# Editing a minibinder against a Frankia acetyltransferase

The target is an acetyltransferase from Frankia, annotated as a ribosomal protein N-acetylase; the sequence used may be one domain of it.

Target sequence: MVKPTRGEIRGGVKGVEGSRMDHGGRSSAGIVAEPALRGPRLVLRPLTVAGIGALRAGRCGELESLTGTRITAAIHPPPLLDAALGPVRNRSLTESAAAGWWTWLAVERATGTAVASPGLGGPPDADGCVTFGQTTFAGHTGRGYAVESGCLLLDWAFREPRVRRALMTLPPHAGVALAVAARLGFTTIGRAEDDEVGELVLLERTCRTA

Starting minibinder, 77 residues: SEEEQERFEEELAEELIRRYKRVMADYGIEPGSEEYEFNMRVLRRMLRIGREAKADTNEEYKEILEELFGSGDIVIV

Computed backbone of the complex, before any changes:
């Protein structure tokens, strides 16, 4: 696929008419200006509650409108298997979404195209644990975005002194995902049997740097 | 009515199933593969949880399913 050359897209919204500056997250934009995590090809920014909703619903046009990014593939939220068992887990998103402890959007700097969504399953719990998941959107797979975006987000999370552990849960047949997890510094710490979905592998990272 | 709510719930579930199958197809996840069957089990679990939540309105039910499907876990990397 030929990628358009459009220059770098910044996540901050600056209103041309009326000289609008961000109001600390009350604007209807789907993406938070800060924190912004910058890698060689990607800029990661937290999605707002509205942006997370559009991503979860798979509504590409809505997400484009809310974020100002280009969407060229079907969109999907990061897979946070433990979070998928409880719809109420995400009800406290309003304040913590802006702080970066939930869902992020990874945007390729050269094209302004959203290519992936890494995420955490909320702020660190009392034991210092966060959960981690990542989706690379179809059409953008096989290009190293999973590792690059995961490194950026996990390194950011581990700068918080309260974060002691990151956890992932994956099915044992997901060889590519398991390889990505290993490259992100995760190791297998156990297995579980779930009566509805089957065998799951629990993985952990405790190292503050990849 | 309750009949109208049941119809809404069935139609929404069918729509979400079709969406999930399109997503798997976009990732080259073939019917019959372990990956496909795992994801279908997750999908069925999410639909069960949604029905058991006993939403009071169609809008509440839709919101519950969208949260579940947004947290639903097609494992793609």
């Amino acid at each position: 696929m030929v990628k358009p050359t459009r220059g770098e897209i910044r996540g901050g919204v600056k209103g041309v008419e009326g000289s609008r500056m961000d109001h600390g997250g009350r604007s209807s934009a789907g993406i938070v200006a800060e924190p912004a995590l910058r890698g060689p090809r990607l800029v990661l920014r937290p999605l707002t509650v509205a942006g997370i909703g559009a991503l979860r619903a798979g509504r590409c046009g809505e997400l484009e409108s809310l974020t100002g990014t280009r969407i060229t593939a079907a969109i999907h939220p990061p897979p946070l298997l433990d979070a998928a068992l409880g719809p109420v887990r995400n009800r406290s998103l309003t304040e913590s979404a802006a702080a970066g402890w939930w869902t992020w959007l990874a945007v390729e700097r050269a094209t302004g195209t959203a290519v992936a969504s890494p995420g955490l399953g909320g702020p660190p719990d009392a034991d210092g644990c966060v959960t981690f998941g990542q989706t690379t959107f179809a059409g953008h797979t096989g290009r190293g975005y999973a590792v690059e975006s995961g490194c950026l987000l996990l390194d950011w999370a581990f700068r918080e002194p309260r974060v002691r552990r990151a956890l992932m849960t994956l099915p044992p047949h997901a060889g590519v995902a398991l390889a990505v997890a290993a490259r992100l510094g995760f190791t297998t710490i156990g297995r579980a049997e779930d009566d509805e979905v089957g065998e799951l592998v629990l993985l952990e990272r405790t190292c503050r740097t990849a | 009515s309750e009949e109208e709510q049941e119809r809404f719930e069935e139609e929404l579930a069918e729509e979400l199933i079709r969406r999930y199958k399109r997503v798997m197809a976009d990732y080259g996840i073939e019917p019959g593969s372990e990956e496909y069957e795992f994801n279908m089990r997750v999908l069925r679990r999410m639909l069960r949880i949604g029905r058991e939540a006993k939403a009071d309105t169609n809008e509440e039910y839709k919101e519950i399913l969208e949260e579940l499907f947004g947290s639903g876990d097609i494992v793609i990397v």

The site spans helices, strands and loops. It includes target R56 and A57, a proline-rich loop around H76, the stretch from Q134 to A138, a largely nonpolar patch from L170 to V180, and the acidic D194 and E196 beside V197. The binder has three helices and a C-terminal tail.

All structures and binding effects here are computed predictions, not measurements. Each mutant is made from, and compared with, the best design so far, called the template.

## R19M/R48M

For binding to the target, R19M/R48M is predicted to be very harmful. In helix 1, binder R19 hydrogen-bonds to the backbone of target R56 and A57; methionine has no side-chain donor and only grazes R56. In helix 2, M48 still lies against target E196 but cannot form a salt bridge, and binder R45 loses its bridge to E196 too. Either edit could be responsible. The starting design remains the template.

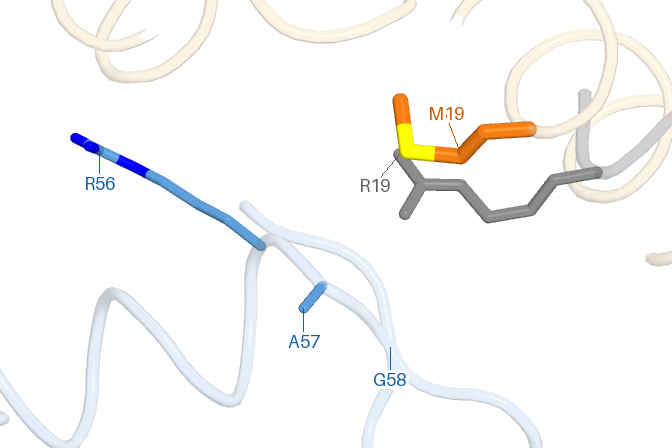
R19M beside target R56, A57 and G58, with the old side chain gray, the new one orange and target residues blue. Here and below, any dashes link polar atoms that lie close in one sampled model; some don't hold up in repeat predictions, and the text doesn't count them.

## V23T/Y27H/R45H

Checked in silico, V23T/Y27H/R45H looks like a major downgrade and is dropped. In the template, V23 and Y27 rest against target H76, while R45 pairs with target D194 and E196. The mutant cannot be placed reliably, so its contacts are unknown. Shorter histidines plausibly fall short of their partners, but the edits cannot be separated.

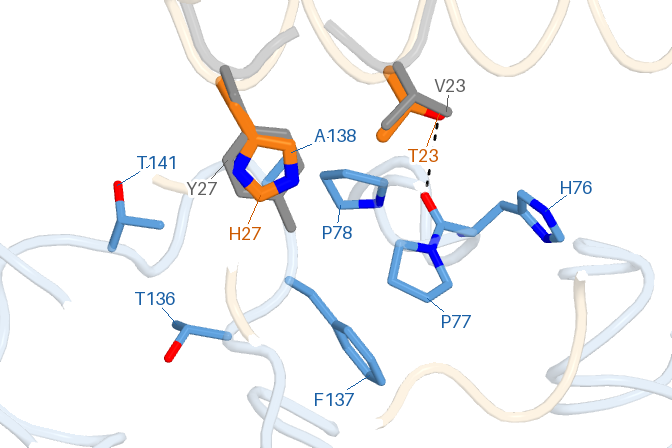
Y27H and V23T with target H76, T136, F137 and A138.

## G72I/D73Y

Modelled in complex with the target, G72I/D73Y is seemingly about the same as a binder. In the tail, D73 only skims target P78 to L81, whereas Y73 settles against target P79, L170 and P171; I72 adds faint contact. Binder I74 gains target H76, but binder V23 and Y27 lose it, so gains and losses may cancel. The template stands.

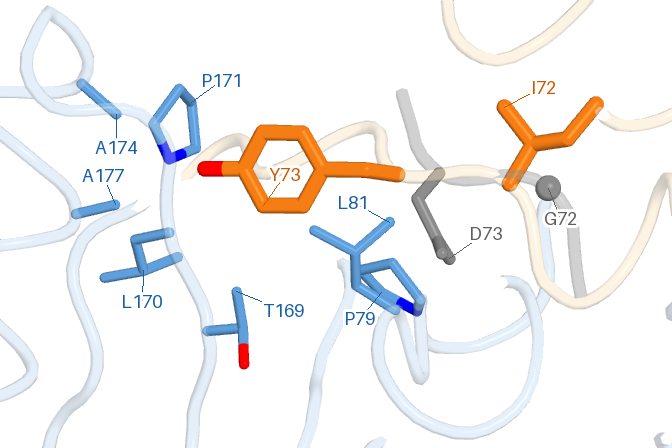
D73Y and G72I with target P79, L170 and P171.

## R48N/D73Q/I74F

R48N/D73Q/I74F is predicted to be inconsequential for binding and is not kept. Binder Q73 meets target P77, and F74 brushes target P79 as lightly as isoleucine does. N48 gives up the salt bridge to target E196, suggesting that this bridge is dispensable unless the tail edits compensate.

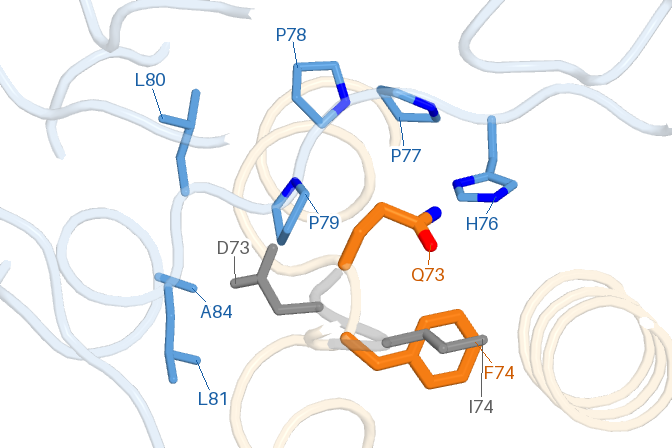
D73Q and I74F near target H76 to L81.

## Y27S

The modelled Y27S mutant appears to be a far weaker binder and is discarded. The binder's tyrosine lies against target H76, F137 and A138 and hydrogen-bonds to the backbone of T136 and A138. With serine, no dependable binding mode emerges. Serine retains a hydroxyl, so this single edit suggests that the ring's surface and reach are what matter.

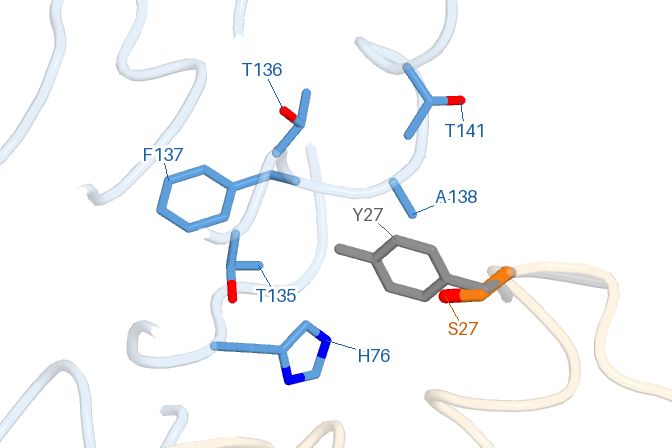
Y27S laid onto the earlier design's pose, near target H76, T136, F137 and A138.

## R19E/R41V

In silico, R19E/R41V looks like a severe downgrade, leaving the template unchanged. Both binder arginines hydrogen-bond to target backbone, R19 at R56 and A57, and R41 at V197. Neither glutamate nor valine offers a side-chain donor, a plausible cause, although the mutant's placement is too uncertain to show new contacts.

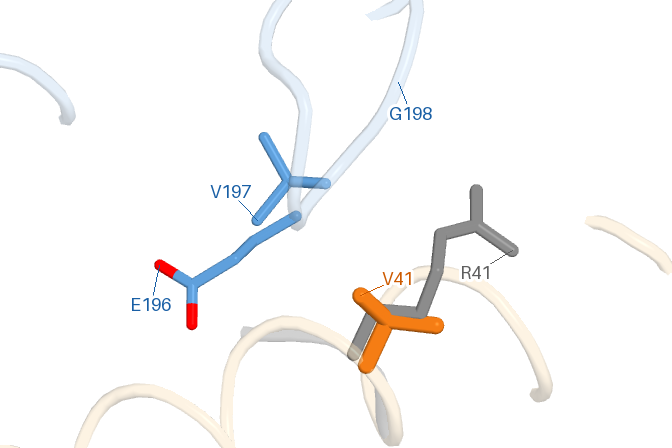
R41V laid onto the earlier design's pose, beside target E196, V197 and G198.

## R19I/I74F

For binding, R19I/I74F is computed to be harmful, and it is set aside. Binder I19 loses arginine's hydrogen bonds and holds no lasting contact, while F74 again just grazes target P79. Since I74F also appears in an earlier neutral mutant, R19I is the likelier cause.

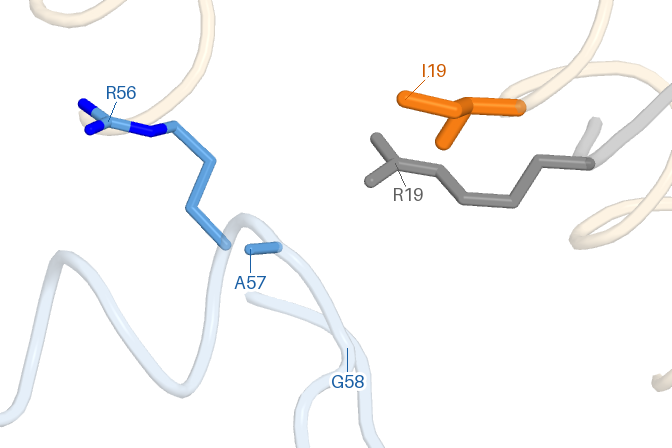
R19I beside target R56, A57 and G58.

## M46E/D73L

Checked computationally, M46E/D73L looks like a binder upgrade. Binder position 46 has no consistent contact before or after, and L73 only lightly meets target H76 and P79. The pose shifts, however, and binder V77 comes to rest against target A146 and V180. Removing a charge beside the proline-rich loop may help the tail settle, but neither edit is isolated. Both enter the template.

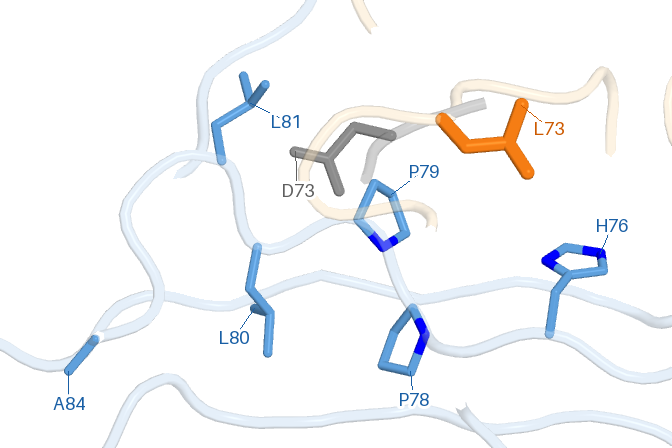
D73L near target H76, P78, P79 and L80.

## F38M/R41N

In the modelled complex, F38M/R41N is seemingly a much weaker binder. Binder M38 keeps phenylalanine's contacts with target P171, V197 and L200 but loses H173. The short N41 gives up the hydrogen bond to target V197, and binder Y27 loses one to target T135. Either edit may loosen helix 2; neither is kept.

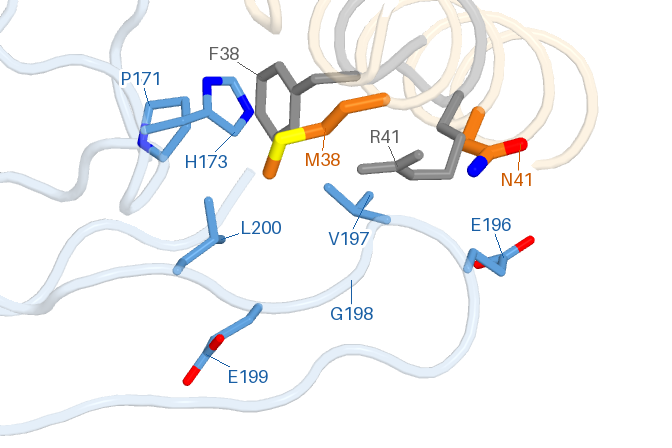
F38M and R41N with target P171, H173, E196, V197 and L200.

## L68A/V75E

L68A/V75E is predicted to harm binding and is dropped. Trimming binder L68 in helix 3 removes its contact with target L85. The pose shifts: E75 presses against target G133, Q134, L170 and A177, and binder I76 gains a backbone hydrogen bond with target T136. The lost leucine, or the cost of placing a carboxylate in partly nonpolar surroundings, may outweigh these gains.

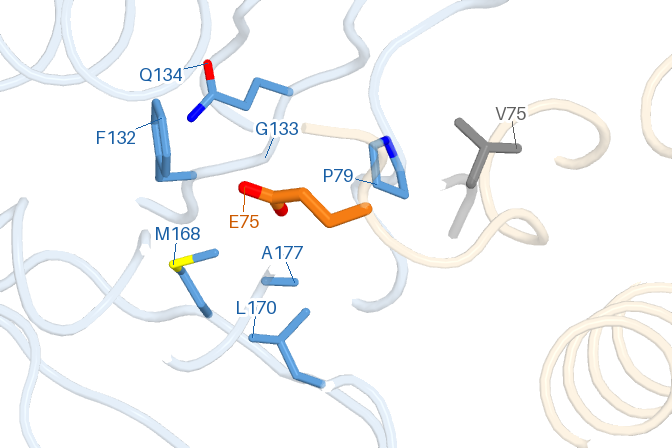
V75E, with the old binder laid onto the new pose, near target G133, Q134, L170 and A177.

## R19D/V75L/V77I

Modelled with the target, R19D/V75L/V77I seems a far weaker binder, so the template holds. Binder D19 loses arginine's hold on target R56 and A57. In the tail, L75 reaches target P171, and I77 trades target A146 and V180 for V176. Binder Y27 also loses its bond to target T135. The result fits the other R19 replacements, though the tail edits may contribute.

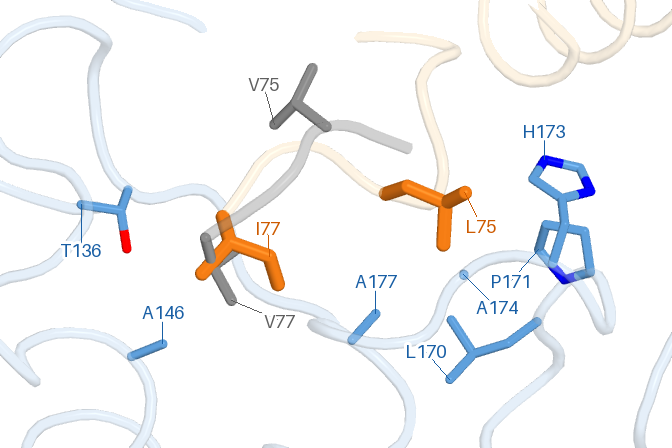
V77I and V75L with target T136, A146, L170 and P171.

## V23L/L65M/V75N

For binding to the target, V23L/L65M/V75N is predicted to be beneficial. Binder L23 preserves valine's contact with target H76, and position 65 stays out of regular contact. N75 sits against target T135, which valine only skims. A neutral amide may suit that polar neighbor, but the credit cannot be divided. All three edits join the template.

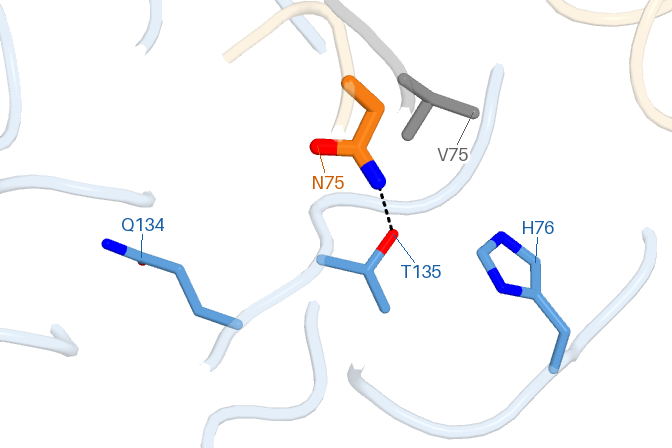
V75N beside target H76, Q134 and T135.

## D26I/R41A/L73A

Checked in silico, D26I/R41A/L73A looks like a large downgrade and is rejected. Binder A41 still touches target V197 but loses the hydrogen bond to it, A73 gives up leucine's contact with target H76, and position 26 stays marginal. Binder V77 also leaves target A146. New hydrogen bonds elsewhere apparently fail to compensate. As with the valine and asparagine mutants, losing R41 is a plausible cause.

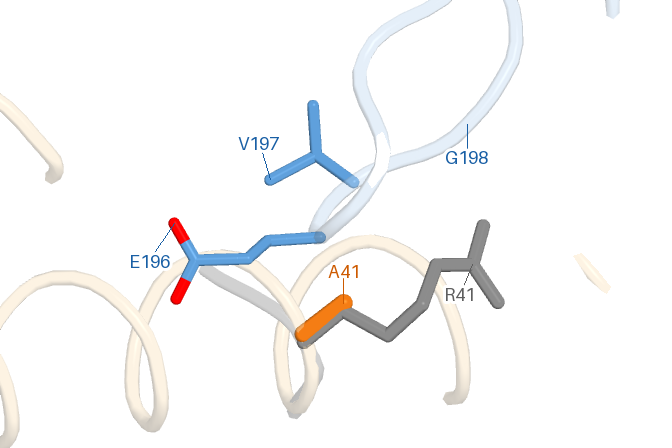
R41A beside target E196, V197 and G198.

## L12F/E35D/T57S

The modelled L12F/E35D/T57S mutant seems little different as a binder and is not carried forward. Binder positions 12 and 57 have no persistent contact, and D35 turns glutamate's packing against target H173 into a hydrogen bond. Binder F69 gains target H76 while binder R19 slips off target A57, perhaps an even exchange.

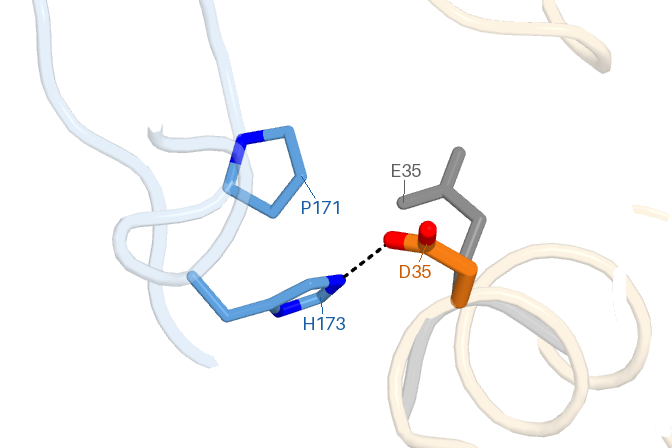
E35D near target P171 and H173.

## Y20L

Y20L is predicted to benefit binding and is kept. Neither tyrosine nor leucine at this helix 1 position engages the target steadily. Elsewhere, binder R45 gains a salt bridge with target E196 and binder E66 meets target R56, while binder R19 and F69 lose packing against target A57 and P77, respectively. The effect seems indirect, perhaps through repacking of the helices; the contacts do not settle it.

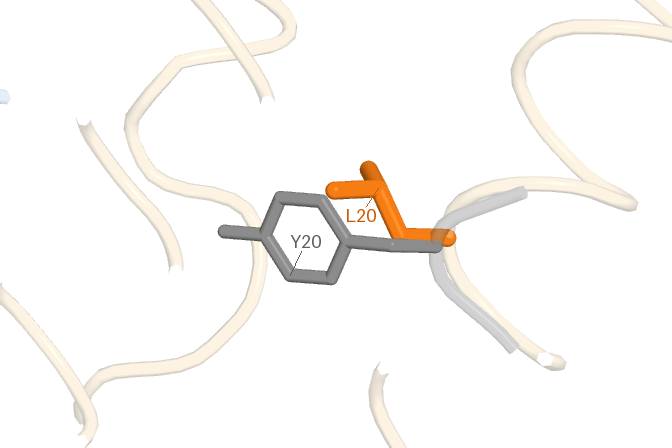
Y20L, with no target residue close enough to be drawn.

## Y20L/V23L/M46E/L65M/D73L/V75N

These accumulated edits give the best design, which has a confidently modelled interface and is predicted to bind far better than the start.

Final sequence: SEEEQERFEEELAEELIRRLKRLMADYGIEPGSEEYEFNMRVLRRELRIGREAKADTNEEYKEIMEELFGSGLINIV

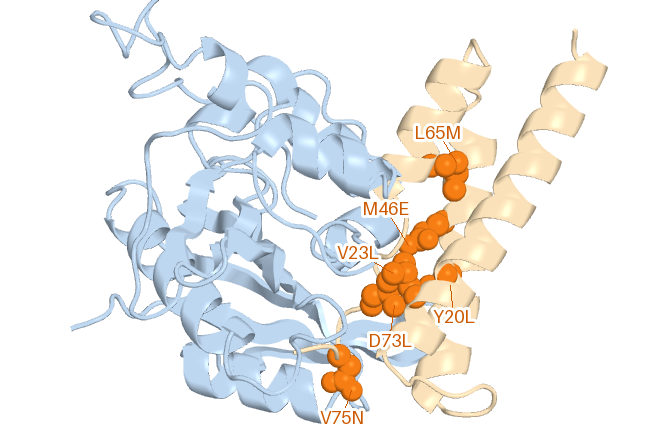
The whole final complex, with the target pale blue, the binder pale orange and side chains that differ from the start as orange spheres.

## What the predictions favor

The predictions favor tyrosine at binder position 27, with its ring against target H76, F137 and A138 and a hydrogen bond to the T136 backbone. They also favor arginines at 19 and 41, long donors that reach target backbone at R56 and V197. Every mutant replacing either fares worse, though always alongside other edits. With less evidence, they support an aromatic F38 against target P171 and H173, and a positive R45 facing target D194 and E196. Binder R48 seems less critical.

Around these anchors, the favored design has leucines at 23 and 73 against target H76, a neutral polar N75 bonding to the backbone of target V176 and A177, and V77 against target A146 and V180. Leucine at binder position 20 helps without direct contact.

The predictions argue against shrinking Y27, removing the backbone-binding arginines, or combining a trimmed L68 with a negative charge at 75. Extra tail contacts alone do not ensure stronger predicted binding.